Researcher: Which surface of the target, a BolA protein from Pseudomonadota, does this nanobody cover?

The target sequence is: MNKHLDTKNKIEQILLTWGATKVTVTDNSHLHVGHEGAKSGGGHFAVWVQSPEFNGLSRIKSHRLVYQQLNQLFTSGAIHALEVDATS

The starting nanobody is: QLQLVESGGGLVQPGGSLRLSCAASGFTITKYHMAWVRQPHGKGLEYIAQILDGPNVRYYSDSVKGRFTISRDNAKNTLYLQMNSLKPEDTAMYYCAKSKEESSDFIPYKGQGTQVTVSS

Structure prediction before any mutation:
């Protein structure tokens, strides 16, 4: 079973349900050297997300808003690291 | 007292790689939004890589995306910037910076910098 595929799909589903107009998720787990975790069971993802919710927000606030939607996946360890590109 | 010490800069040929380190003391880096900023000679500061407090949520400017990687080692209280595929336009003084997430009104705290020069 490819648990990173499941996590990728959950990221997309959560953000679309939250109200993003477009979401693109890339699994970059294969590009890492493994410095950040012993098990390395969590994945490294990049997300490009478009939402009107970002309008008027700073980069930091937009990234925190994305994190807030995905918090459970970080807490569970499904996401180890996330690169974010957020546009309104 | 609070201190950030950057190291790892130097002279490198185009296409080369460097790894910058930022040793922090007086505070725990995971409790703050941390960043790498650079300043080419005679120009303003450019925020090129950022990592949020707590989670590994990262940002890169378009100028470095795909080439640079921000990371941290919590046990060593150290922030890193892996720089690959270096270009002459990457020549700058590089600073690590502590975000003002703990205060609404402070100027970002940064160290003394480390020089990166990319030249043939």
């Amino acid at each position: 079973m490819n648990k990173h595929l499941d996590t990728k799909n959950k990221i997309e589903q959560i953000l679309l349900t939250w109200g993003a107009t477009k979401v693109t998720v890339t699994d970059n787990s294969h590009l890492h050297v493994g410095h950040e975790g012993a098990k390395s069971g969590g994945g490294h993802f990049a997300v490009w997300v478009q939402s009107p919710e970002f309008n008027g927000l700073s980069r930091i606030k937009s990234h925190r808003l994305v994190y807030q939607q995905l918090n459970q996946l970080f807490t569970s360890g499904a996401i180890h690291a996330l690169e974010v590109d957020a546009t309104s | 007292q609070l201190q950030l010490v950057e190291s790892g800069g130097g002279l490198v040929q185009p296409g080369g790689s460097l790894r910058l380190s930022c040793a922090a003391s007086g505070f725990t880096i995971t409790k703050y939004h941390m960043a790498w900023v650079r300043q080419p000679h005679g120009k303003g500061l450019e925020y090129i890589a950022q990592i949020l407090d707590g989670p590994n949520v990262r940002y890169y400017s378009d100028s470095v995306k795909g080439r640079f990687t921000i990371s941290r080692d919590n046990a060593k209280n150290t922030l890193y910037l892996q720089m690959n595929s270096l270009k002459p336009e990457d020549t700058a003084m590089y600073y690590c910076a502590k975000s003002k997430e703990e205060s609404s009104d402070f100027i970002p705290y940064k160290g003394q910098g480390t020089q990166v020069t990319v030249s043939s």

Modeller: It covers a helix and the edge of a neighbouring strand. Nothing here is measured: the structures and all effects on binding are a model's predictions. Residues are numbered sequentially along each chain, not by an antibody scheme. Every swap is made in the binder, on the best design so far, which we call the baseline.

Researcher: Does R to W at position 58 raise, lower or preserve binding?

Modeller: It lowers predicted binding, so the baseline stays. The binder's R58 forms a salt bridge with the target's E36, and its backbone hydrogen-bonds to the target's strand at L82 and V84. The variant has no reliable bound structure, so it is only an inference that the rigid indole ring fits poorly there.

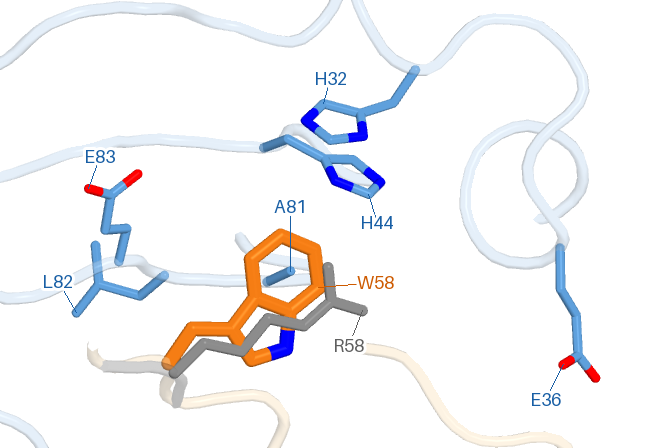
R to W at position 58, with the old side chain gray, the new one orange and target residues, including E36, A81 and L82, blue. These views use one predicted model apiece and draw its polar contacts as dashes; a bond that most other predictions lack is treated as absent in the text.

Researcher: Is V to F at position 57 an upgrade over the baseline?

Modeller: No, it is predicted to be a large downgrade. The binder's V57 nestles among the target's H63, Y67, F74 and V84, where helix meets strand. With phenylalanine, the model cannot place the binder with confidence. A pocket that suits valine probably lacks room for an aromatic ring.

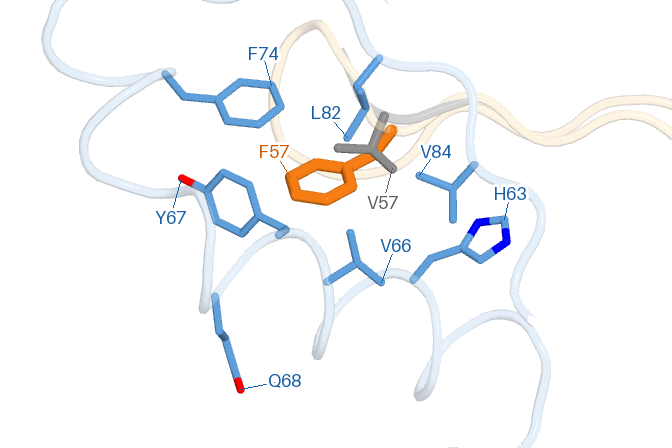
V to F at position 57, laid onto the baseline's pose, among target residues H63, Y67, F74 and V84.

Researcher: The variant with R to M at position 58 binds about as well as the baseline. True or false?

Modeller: False; it is predicted to bind far better and becomes the baseline. The binder's M58 gives up the salt bridge to the target's E36, keeps the backbone pairing, and now lies against the target's A81 and L82. Since tryptophan fares poorly here, the site seems to want a nonpolar side chain that is also slim and flexible.

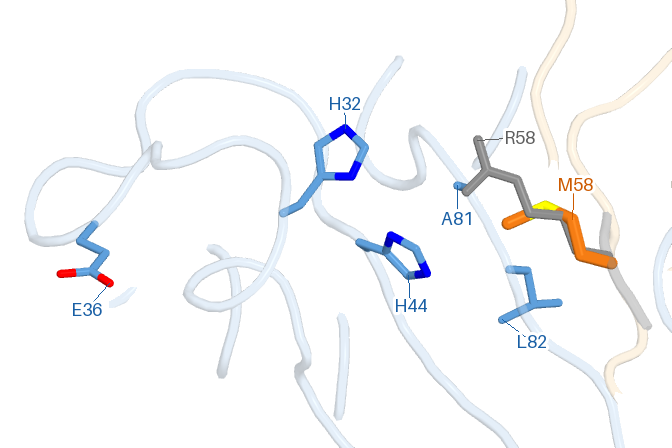
R to M at position 58, near target residues E36, A81 and L82.

Researcher: Take H to Q at position 33, P to R at 55, Y to F at 59 and E to H at 102 together. Does binding rise, fall or hold?

Modeller: It falls sharply in the prediction. In the baseline, binder H33 rests on target I60, binder P55 on target Y67 and F74, and binder Y59 on target R59 and H63. Binder E102 only grazes the surface. The variant has no dependable pose, and no single swap can be blamed.

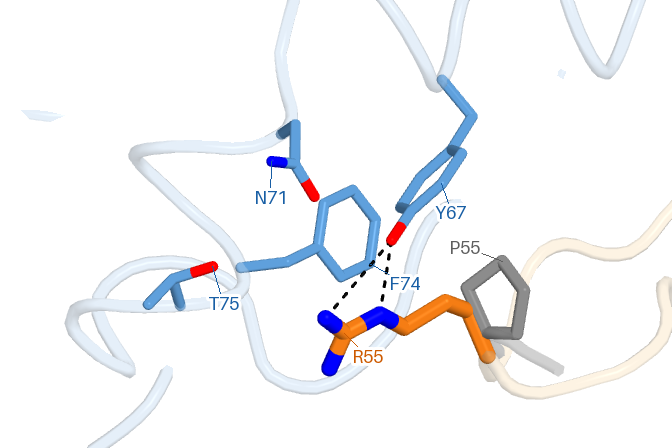
P to R at position 55, near target residues Y67, N71 and F74.

Researcher: Is L to E at position 52 an upgrade?

Modeller: No, it is a large computed downgrade. The binder's L52 lies against H63 and R64 on the target's helix. Glutamate might seem a natural partner for that arginine, but no convincing complex emerges. The likely cost is stripping water from a charge where leucine offers a nonpolar surface.

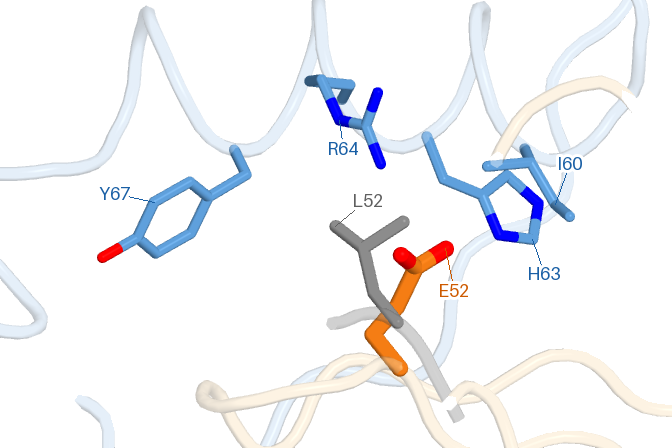
L to E at position 52, near target residues I60, H63 and R64.

Researcher: Combining H to M at position 33, D to Y at 53, P to D at 55 and E to S at 101 leaves binding about equal. True or false?

Modeller: False; predicted binding is far worse. The swaps remove the acid that lets binder D53 form a salt bridge with target R64, and replace the side chains resting on target I60, Y67 and F74. Binder E101 has only faint contacts to lose. The new placement is too uncertain to show which change matters.

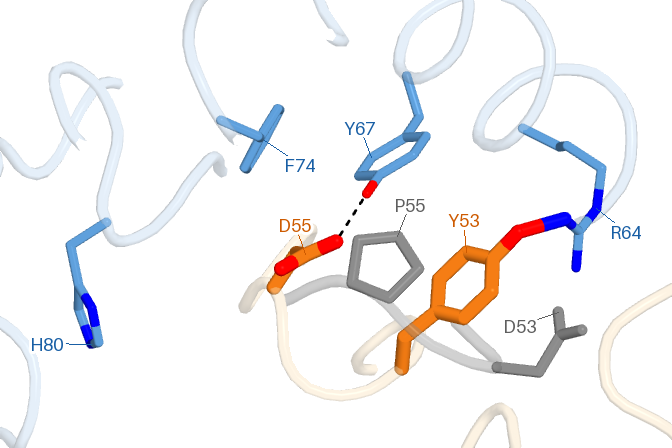
P to D at position 55 and D to Y at 53, near target residues R64, Y67 and F74.

Researcher: Does L to A at position 52 raise, lower or preserve binding?

Modeller: It lowers modelled binding greatly. Leucine reaches the target's H63 and R64, whereas alanine keeps no lasting contact. No charge is added this time, which suggests that filling this space matters in itself.

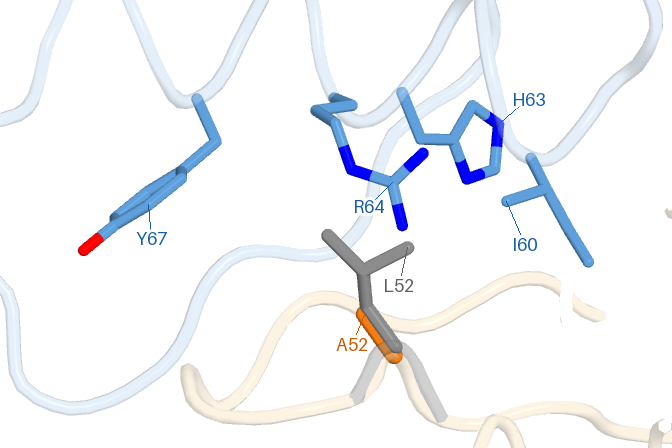
L to A at position 52, facing target residues H63 and R64.

Researcher: Would N at that site be an upgrade, swapping L to N at position 52?

Modeller: No, the prediction is a steep downgrade. Asparagine only brushes the target's H63 and loses R64, although binder E101 now leans on that arginine. Asparagine is close to leucine in size but polar, so size alone is apparently not enough.

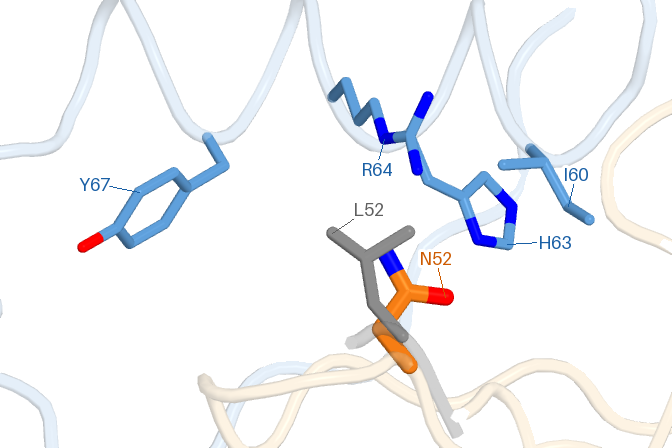
L to N at position 52, beside target residues I60, H63 and R64.

Researcher: With K to F at position 100, variant and baseline bind about equally. True or false?

Modeller: False; the variant is expected to bind worse. Neither side chain makes a consistent contact with the target, so the contacts do not explain the drop.

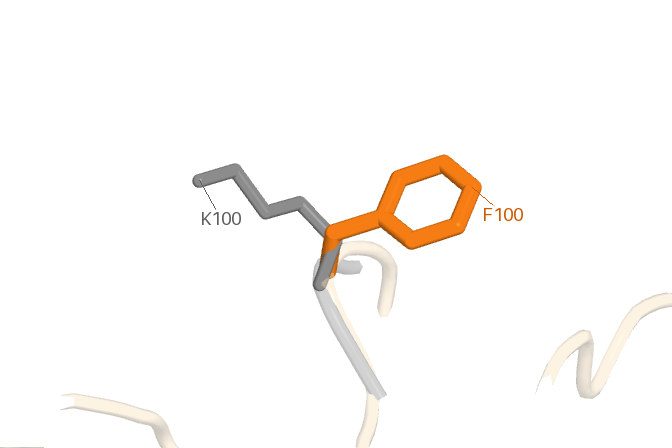
K to F at position 100, with no target residue close enough to draw.

Researcher: What happens to binding with Q to L at position 50, D to I at 53, Y to D at 59 and E to R at 101?

Modeller: It is predicted to drop a long way. In the baseline, binder Q50 hydrogen-bonds to target R59, binder D53 pairs with target R64, and binder Y59 covers target R59 and H63. The variant cannot be positioned reliably. Losing polar partners and bringing an arginine toward a positively charged helix could both hurt, but the effects cannot be separated.

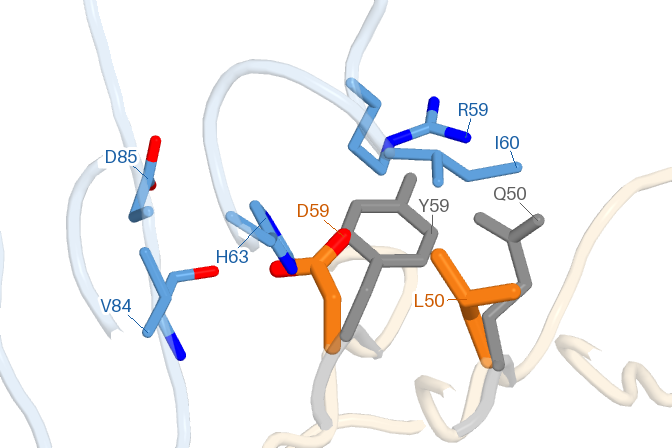
Y to D at position 59 and Q to L at 50, laid onto the baseline's pose, near target residues R59, I60 and H63.

Researcher: Is L to I at position 52 an upgrade?

Modeller: No, it is a sideways move in predicted binding, and leucine stays. Isoleucine touches the target's H63 and R64 more lightly, so contacts alone hardly distinguish it from asparagine. Taken with glutamate and alanine, these results suggest a need for a hydrophobic side chain of about leucine's size.

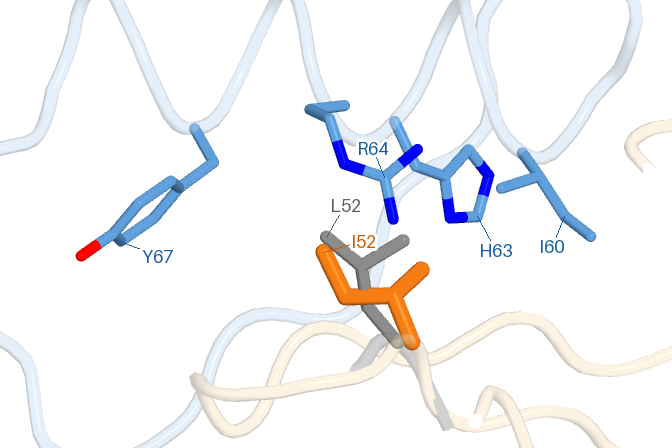
L to I at position 52, near target residues H63, R64 and Y67.

Researcher: P to G at position 108 leaves binding about the same. True or false?

Modeller: False; the variant is predicted to bind better and is the new baseline. Neither residue holds a contact with the target, but binder E102 now rests on target K61 and forms a salt bridge with target R64. Glycine allows backbone shapes that proline forbids, which may let this binder loop settle against the helix.

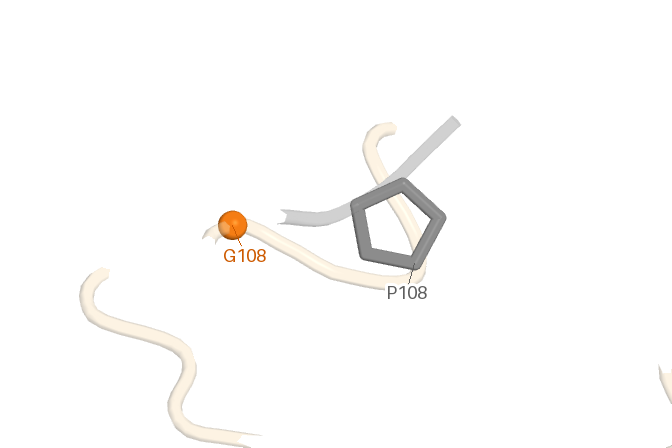
P to G at position 108, with no target residue near enough to show.

Researcher: Do H to W at position 33, D to A at 53, S to D at 103 and F to E at 106 together raise, lower or preserve binding?

Modeller: They raise predicted binding, and all four carry forward. Binder W33 sits on target I60, as histidine does. Binder A53 trades the salt bridge with target R64 for a backbone hydrogen bond to it. Binder D103, unlike the serine, engages the target, through a salt bridge with R64 and a backbone hydrogen bond to K61. Position 106 has no stable contact either way.

Elsewhere, binder D105 gains a hydrogen bond to target S58 and a salt bridge with target K61, while binder E102 leaves that lysine. Binder L52 also reaches target I60. An acidic loop plausibly suits this basic helix, though no swap earns the credit alone.

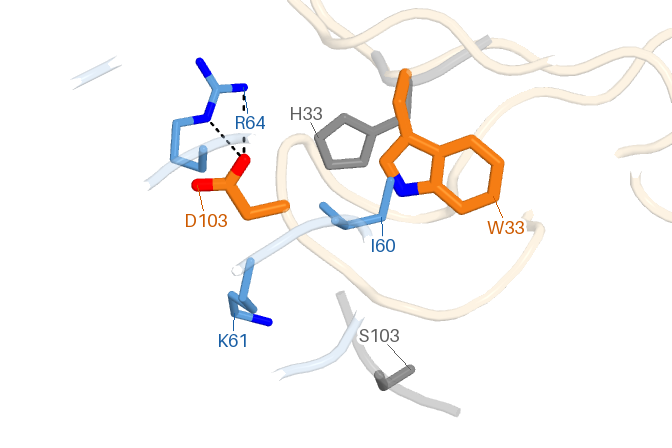
S to D at position 103 and H to W at 33, with the old binder laid onto the new pose, near target residues I60, K61 and R64.

Researcher: Is it an upgrade to combine P to A at position 55, Y to F at 59, E to D at 102 and D to N at 105?

Modeller: No, it is a modelled downgrade. Binder A55 keeps target Y67 but loses F74, while binder F59 still rests on target R59. The binder's shorter D102 loses the salt bridge to target R64, and its neutral N105 keeps the bond to target S58 but not the bridge to K61. Binder M58 also stops packing against target L82. Any of these losses could contribute.

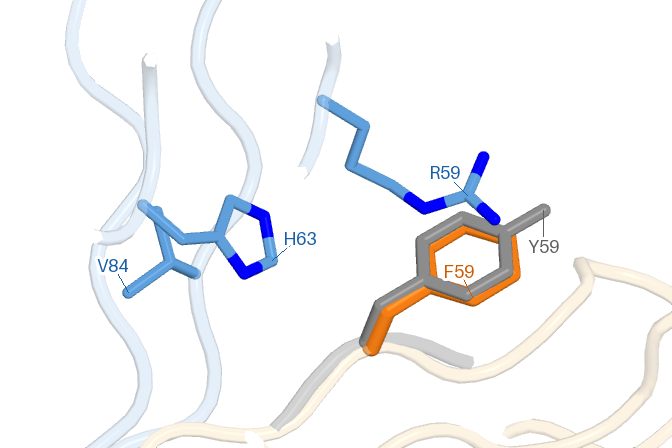
Y to F at position 59, near target residues R59, H63 and V84.

Researcher: The variant with Q to W at position 50 binds about as well as the baseline. True or false?

Modeller: False; its computed binding is far worse. Tryptophan spreads over the target's R59, I60 and H63 but loses glutamine's hydrogen bond to R59. Although binder Y59 and D105 gain contacts, binder V57 loses target H63, binder M58 loses its packing on target L82, and binder E102 loses its salt bridge. The bulky ring may wedge the partners out of alignment.

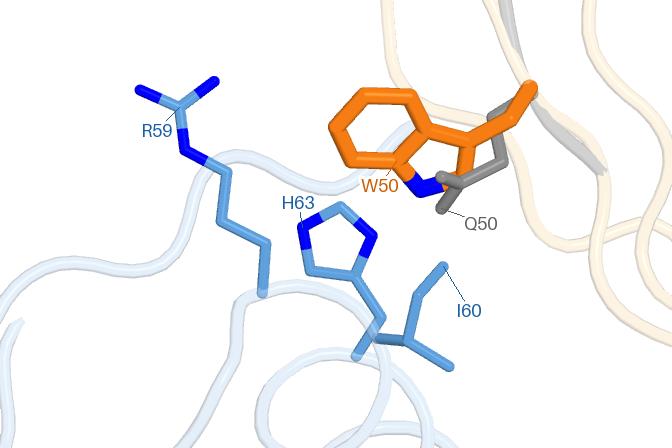
Q to W at position 50, beside target residues R59, I60 and H63.

Researcher: Does D to Y at position 105 raise, lower or preserve binding?

Modeller: It lowers predicted binding substantially. Aspartate hydrogen-bonds to the target's S58 and pairs with its K61, whereas tyrosine merely leans on S58. A new contact between binder Y59 and target H63 does not compensate. This spot appears to favor a small, negatively charged side chain.

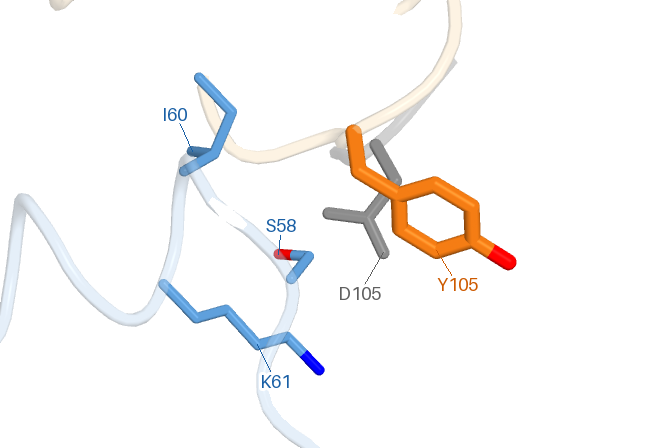
D to Y at position 105, near target residues S58, I60 and K61.

Researcher: Which design ranks best overall?

Modeller: The one carrying W33, A53, M58, D103, E106 and G108. It is predicted to bind far better than the start, and its interface is modelled with confidence.

Its sequence is: QLQLVESGGGLVQPGGSLRLSCAASGFTITKYWMAWVRQPHGKGLEYIAQILAGPNVMYYSDSVKGRFTISRDNAKNTLYLQMNSLKPEDTAMYYCAKSKEEDSDEIGYKGQGTQVTVSS

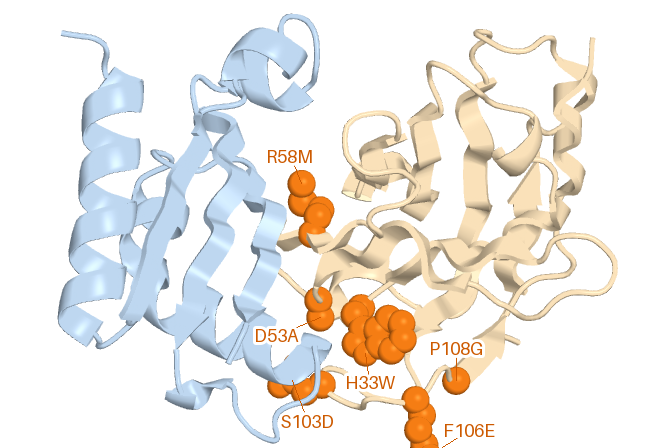
The whole final complex, with the target pale blue, the binder pale orange and side chains that differ from the start as orange spheres.

Researcher: So what does this target want from a binder?

Modeller: The predictions favor backbone pairing of binder N56 and M58 with the target's strand, with a slim nonpolar side chain at 58. Next to that, the binder's compact V57 and P55 cover the target's Y67 and F74. Against the helix, they favor leucine or isoleucine at binder position 52, hydrogen-bonding glutamine over tryptophan at 50, and a flexible glycine nearby at 108. The best design also rests W33 on target I60 and presents acids at 102, 103 and 105 to target K61 and R64, though only the acid at 105 is tested alone.

They argue against large aromatics at binder positions 50, 57, 58, 100 and 105, against tiny, polar or charged residues at 52, and against giving up the loop's salt bridges.